# Fitting a minibinder to a nucleotidyltransferase domain

This site mixes exposed hydrophobic side chains with acidic and basic ones, spread over helices, strands and loops. A binder has to cover the greasy parts without stranding the charges beside them. The target is a polymerase beta nucleotidyltransferase domain-containing protein from Carboxydocella, and the binder is a 66-residue helical miniprotein. All structures and binding outcomes here are predicted, not measured.

Target: MSKESIYSLEDIKNKLEPIFRKFGLKRAAVFGSYARKEASMSSDVDLLVLLDDTFELEKYLKFEAAVKRALKKNVDILEYRCINPVMRDDILKEAIEIYGNKRQENTPGNS

Starting binder: SRELERRVRELIDRAARIAGADHPSVRAYADHFERTMRKLGPKLGEEFYVRMIERMRRLVARLEAQ

Co-folded model of the target and the binder:
Amino acid sequence: MSKESIYSLEDIKNKLEPIFRKFGLKRAAVFGSYARKEASMSSDVDLLVLLDDTFELEKYLKFEAAVKRALKKNVDILEYRCINPVMRDDILKEAIEIYGNKRQENTPGNS
Amino acid sequence: SRELERRVRELIDRAARIAGADHPSVRAYADHFERTMRKLGPKLGEEFYVRMIERMRRLVARLEAQ
């Protein structure tokens, strides 16, 4: 019996983290049905990503293919700066970060 | 916007005329654009289309130089 068709967020994080490092991502988060814990076996994984300015089309396509292969699911990728401003608060409210440099390491916050 | 969306489609069509619709990059990018539009449409800001245009222009330029 395979449980891989509906991943936990921890599974997604563990499977994708080596890929994020290989491609040099700055940040990544899950949004959509996986973030809301409403995913079904047919649900795509929705990712928010922060890509640097040198991310060319060929690199982007290789990154997408690697993620799709690792999860064995279709993935919808949205860059943070491409979010429709009208929807931004709703999307960011549900998004769960799974990768990124912790900005608080360089600017300590006592929270 | 509808105009930026049409510009992306025009560049995809141009890439397909140069390299063939079966070219791996043309197919992958066209599939990505159409799926993203279908799945995320209302969530996409104008910067998505601007970046797609920039990426498609670079692809077309590469294909024309080959």

Substitutions are always in the binder, and each trial is compared with the parent, the best design so far.

## Helix 3 and the target's strands

In trial 1, carrying E47R, F48I and R55L, the predicted complex appears less stable than the parent. In helix 3, L55 trades a salt bridge to target E79 for packing on target E56 and L57, while I48 still meets target C82. R47 loses that cysteine and puts a positive charge beside target R81, a possible cost.

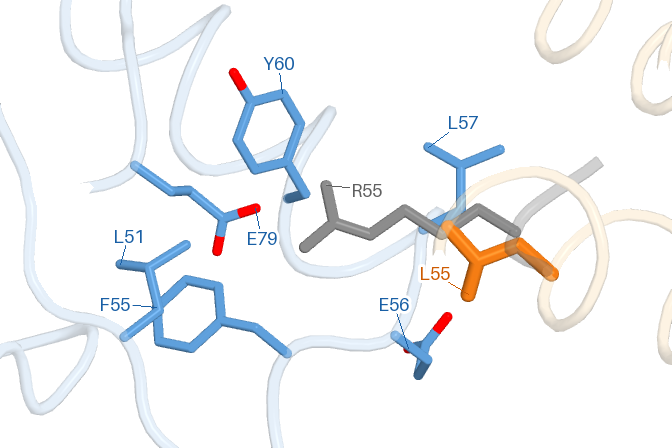
R55L near target E56, L57 and E79, with the old side chain gray, the new one orange and target residues blue. Throughout, dashed lines are the polar contacts of just the one model drawn; the text counts only contacts that most of the models share.

In trial 2, L44F, E47V and F48Y are predicted to reduce affinity sharply. F44, in the loop before helix 3, gains packing on target L78, and Y48 stays on target C82. V47, however, only grazes target R81 and C82, and binder R55 loses its salt bridge.

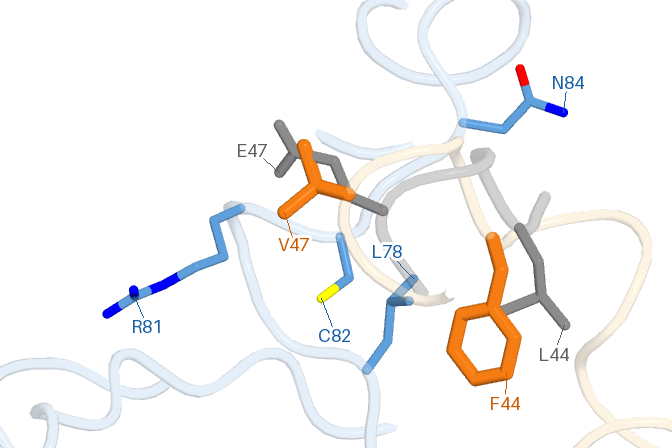
L44F and E47V with target L78, R81, C82 and N84.

In trial 3, given Y29F, F48L and R55H, modelled binding drops steeply. F29 in helix 2 keeps target L57, L48 keeps target C82, and H55 leaves target E79 to rest on E56. Such modest changes hardly explain so large a loss.

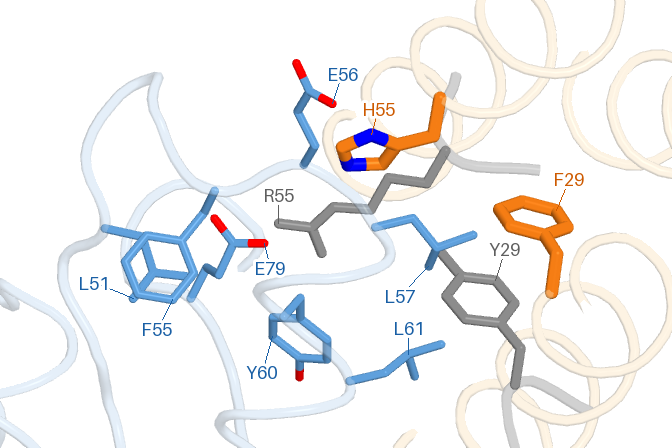
R55H and Y29F with target E56, L57, Y60 and E79.

In trial 4, with R35A, K39R and R55Y, predicted binding comes out stronger, and this variant becomes the parent. In helix 2, A35 gives up both a salt bridge to target E64 and an awkward closeness to target K68. R39 bridges target D76 as well as D44, as suits a broad guanidinium group. Y55 leaves target E79 to pack on E56 and L57. The credit cannot be divided among them.

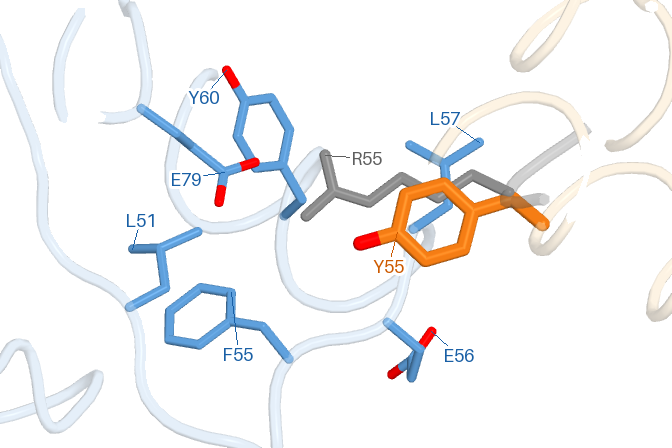
R55Y with target E56, L57, Y60 and E79.

## The end of helix 2 and the loop

In trial 5, carrying L40I, L44F and G45A, the modelled complex appears far less stable, with no reliable binding arrangement. In the parent, L40 lies on target D76 and L78, L44 makes only glancing contact, and G45 forms a backbone hydrogen bond with target C82. That loop geometry may need glycine's flexibility.

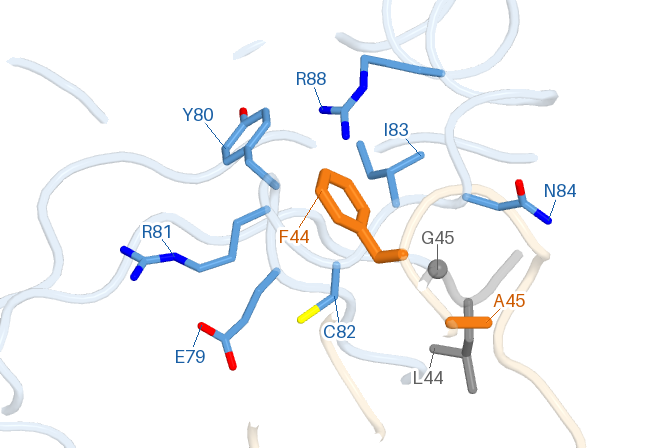
G45A and L44F, overlaid on the parent's pose, near target R81, C82 and N84.

In trial 6, R39Y, L40I and P42S bring a large predicted loss of affinity. I40 still packs on target D76 and L78, and S42 keeps the hydrogen bond to the backbone of target N84. Neutral Y39 forfeits the salt bridges to target D44 and D76, the most visible loss.

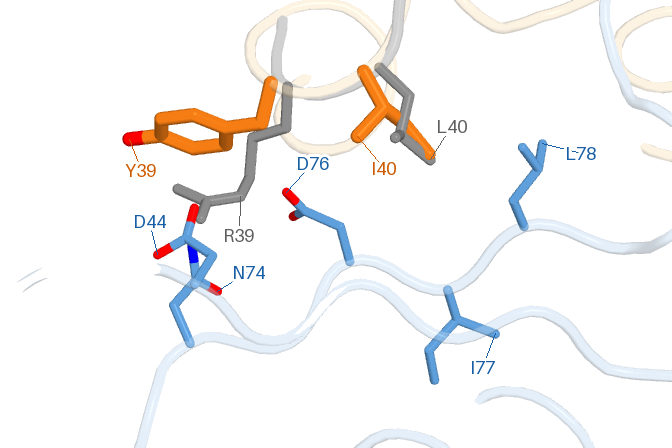
L40I and R39Y with target D44, N74, D76 and L78.

In trial 7, given A28Y, L40F and F48I, predicted binding falls sharply and the binder cannot be placed with confidence. The parent's A28 just brushes target L61, L40 sits on the target's strand, and F48 covers target C82. New rings at 28 and 40 may crowd the interface.

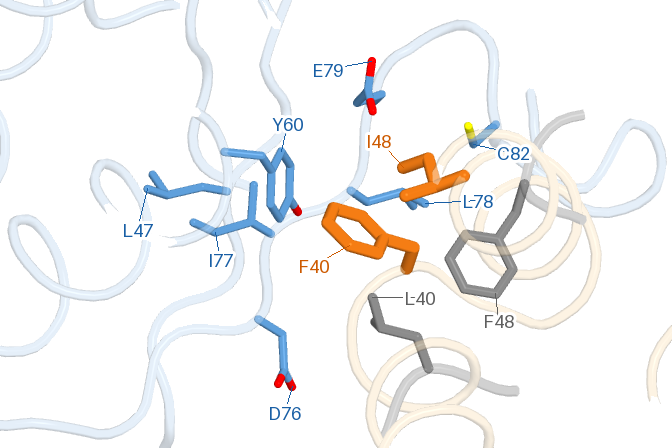
L40F and F48I, overlaid on the parent's pose, near target D76, L78 and C82.

In trial 8, with S25D, L40F and E47K, computed binding comes out far weaker, again without a trustworthy pose. In the parent's geometry, D25 would approach target E58 and K47 would approach target R81. Both pair like charges, although L40F is also a suspect.

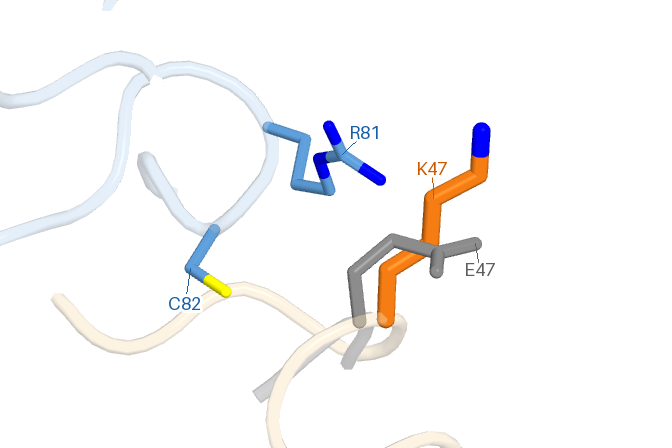
E47K, overlaid on the parent's pose, beside target R81 and C82.

## Along the face of helix 2

In trial 9, carrying S25Y, K43Q and Y55F, the predicted complex appears less stable. Y25 gains packing and a hydrogen bond with target E58, and F55 packs as the tyrosine did. Q43 keeps the backbone bond to target N84 and the packing on M87 and I91, but loses target F31, perhaps for want of lysine's reach.

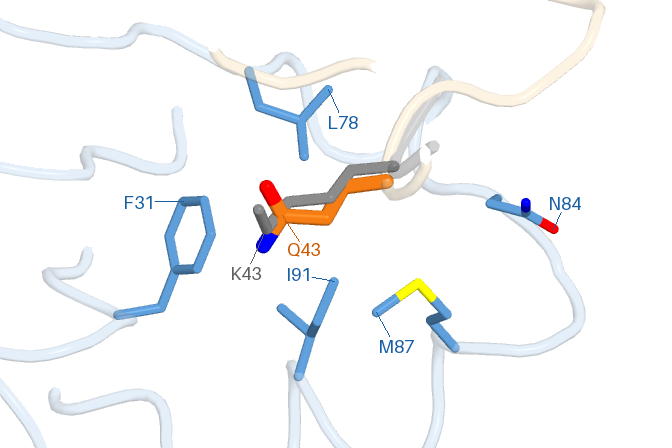
K43Q with target F31, N84, M87 and I91.

In trial 10, H32Q, R39E and R51K lower the expected affinity. K51 preserves the salt bridge to target E79. Q32 keeps target L61 but loses L57 and Y60, and E39 sets a carboxylate against target D44 and D76. Lost packing and repulsion could both contribute.

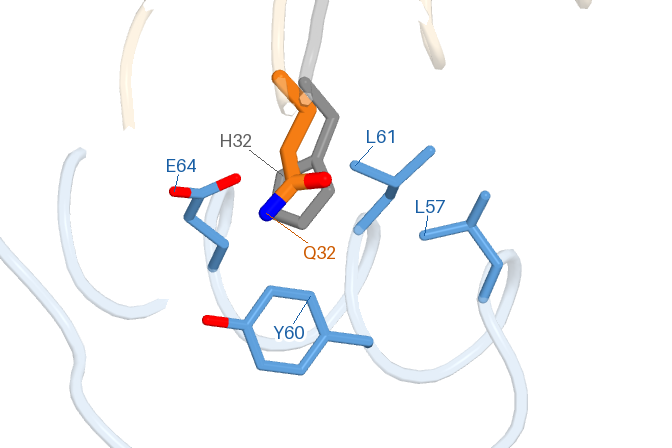
H32Q with target L57, Y60, L61 and E64.

In trial 11, given Y29I, L44N and E47L, modelled binding drops heavily, leaving no dependable pose. The parent uses Y29 on target L57 and E47 on target R81 and C82. L44 scarcely meets the target, so any harm from asparagine might come through the loop's shape.

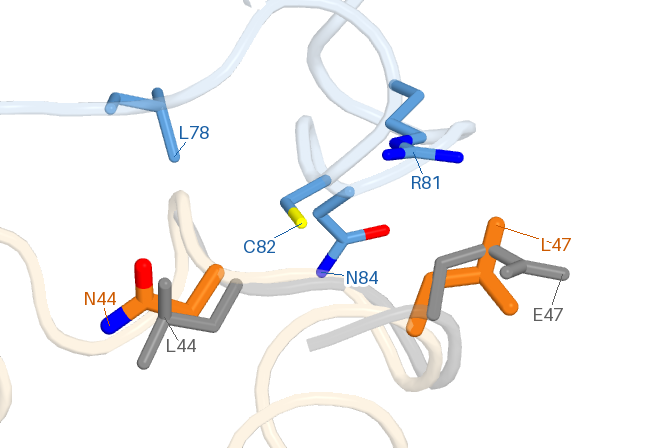
E47L and L44N near target L78, R81, C82 and N84.

In trial 12, with Y29L, K43V and G45H, predicted binding comes out much weaker, and the docking is uncertain. Besides removing the ring on target L57, these substitutions alter the residues whose backbones pair with target N84 and C82. Branched valine and bulky histidine may distort that turn.

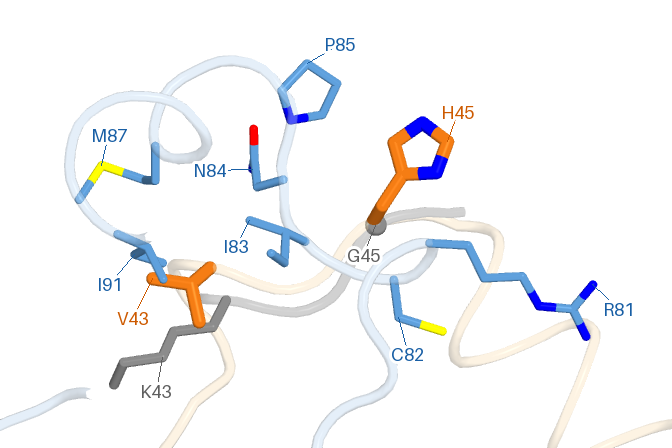
K43V and G45H near target C82, N84, M87 and I91.

## The target's helical face and the aspartates

In trial 13, carrying S25L, H32Y and E54G, the modelled complex appears more stable, making this the new parent. L25 packs on target E58, which serine only skimmed. Y32 meets target L57, Y60 and L61 as histidine did, plausibly covering them better. Position 54 has no lasting contact either way. Binder Y29 also gains packing on target E58, and binder R58 a salt bridge to target E56.

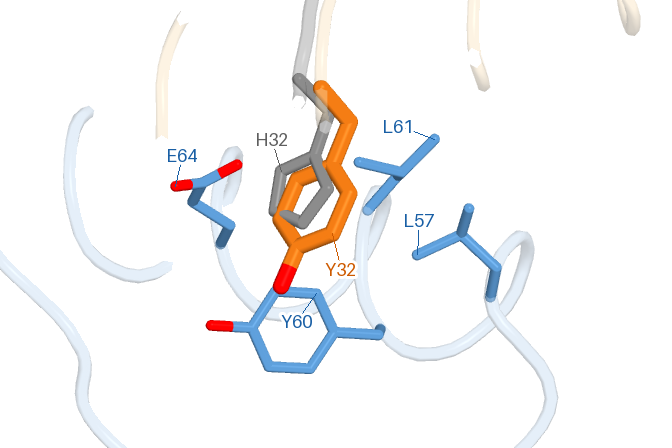
H32Y with target L57, Y60, L61 and E64.

In trial 14, R39H, L44V and E47M are predicted to reduce affinity. V44 and M47 touch what their predecessors did. H39 hydrogen-bonds to target N74 and D76 but loses the salt bridges to D44 and D76, suggesting that polarity cannot replace charge here. Binder Y29 also loses target E58, and binder K43 loses target F31.

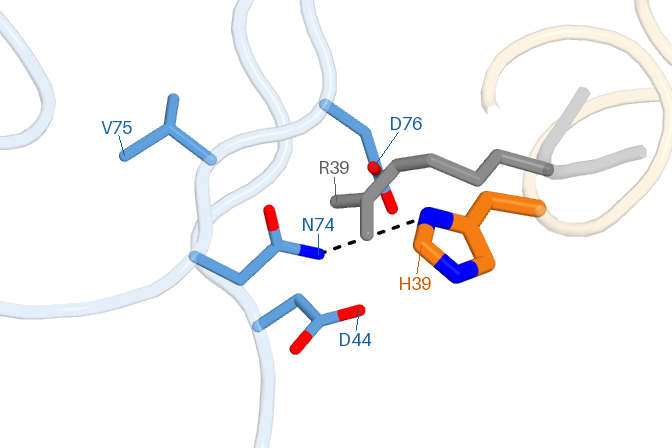
R39H with target D44, N74, V75 and D76.

In trial 15, given E3R, D13A and A35R, predicted binding rises, and the variant is carried forward. Positions 3 and 13, in helix 1, make no persistent target contact. R35 restores the salt bridge to target E64, despite nearby K68. That bridge is the likeliest contributor, though the distant substitutions also make the binder more positive.

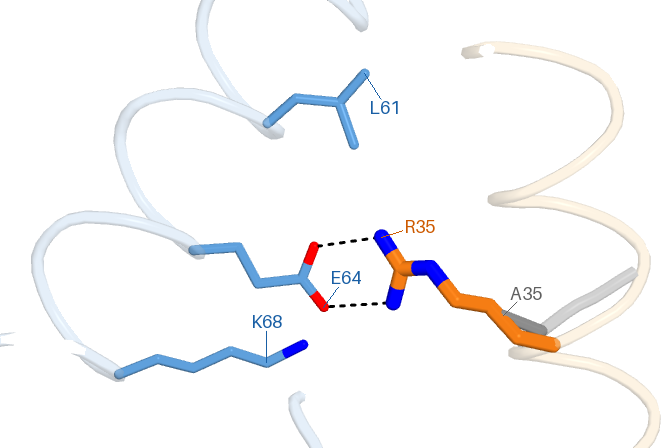
A35R with target L61, E64 and K68.

## Around target L57 and E58

In trial 16, with L25F, L44D and Y55W, computed binding comes out far weaker, and no convincing pose emerges. Larger side chains replace L25 on target E58 and Y55 on target E56 and L57, while D44 puts a charge in the binder's loop. Which matters most is unresolved.

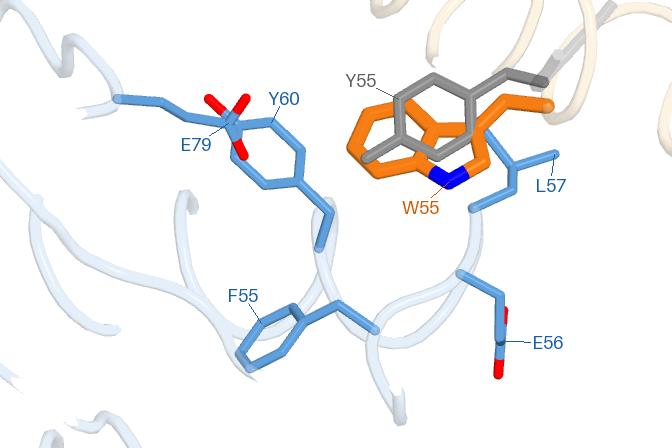
Y55W near target E56, L57, Y60 and E79.

In trial 17, carrying L25V, Y32N and R51A, the predicted complex appears much less stable. V25 still packs on target E58. N32 gains a hydrogen bond to target E64 but uncovers L57 and Y60, while A51 loses the salt bridge to target E79 and most contact with R81. Escaping that arginine's like charge seems poor compensation.

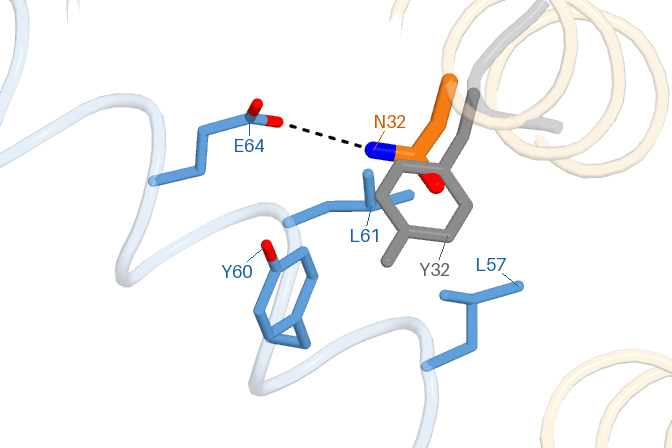
Y32N with target L57, Y60, L61 and E64.

In trial 18, R9D, L25S and Y29R lower the predicted affinity. Position 9 stays clear of the target, and S25 loses the packing on target E58. R29 keeps target L57 and replaces tyrosine's packing and hydrogen bond on E58 with a salt bridge, which apparently does not offset the losses.

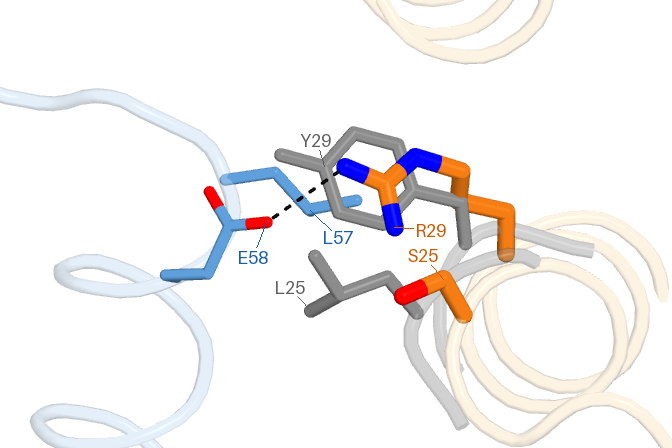
Y29R and L25S with target L57 and E58.

## What the site asks of a binder

The best design comes from trial 15 and is predicted, with a confident interface, to bind far better than the start. It carries E3R, D13A, S25L, H32Y, K39R, E54G and R55Y.

Final binder: SRRLERRVRELIARAARIAGADHPLVRAYADYFERTMRRLGPKLGEEFYVRMIGYMRRLVARLEAQ

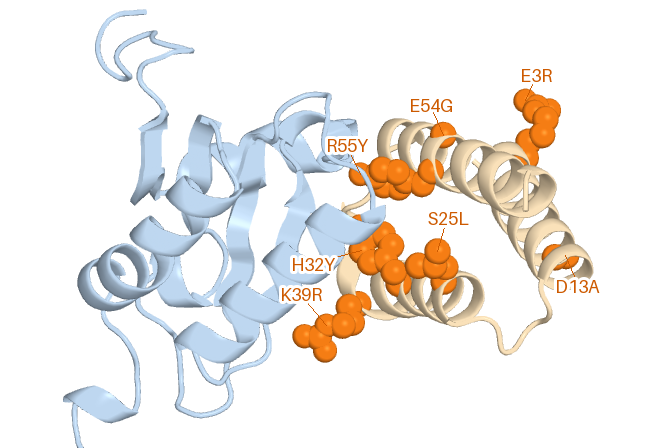
The final complex, with the target pale blue, the binder pale orange and side chains that differ from the start as orange spheres.

No substitution is tested alone, so these preferences are inferences. The predictions favor tyrosines at binder positions 29, 32 and 55 over the target's E56 to L61 stretch, with L25 on target E58. Around that packing they favor positive charges facing acids: binder R39 on target D44 and D76, R35 on E64, R51 on E79, R58 on E56 and R62 on E58.

They also favor keeping the binder's turn intact. There, P42, K43 and G45 hydrogen-bond to the backbone of target N84 or C82, and K43's long chain rests on target F31, M87 and I91. Every variant altering the neighbouring L40, L44, E47 or F48 fares worse. The models argue against a neutral or acidic residue at 39, a non-aromatic polar one at 32, and anything larger than glycine at 45.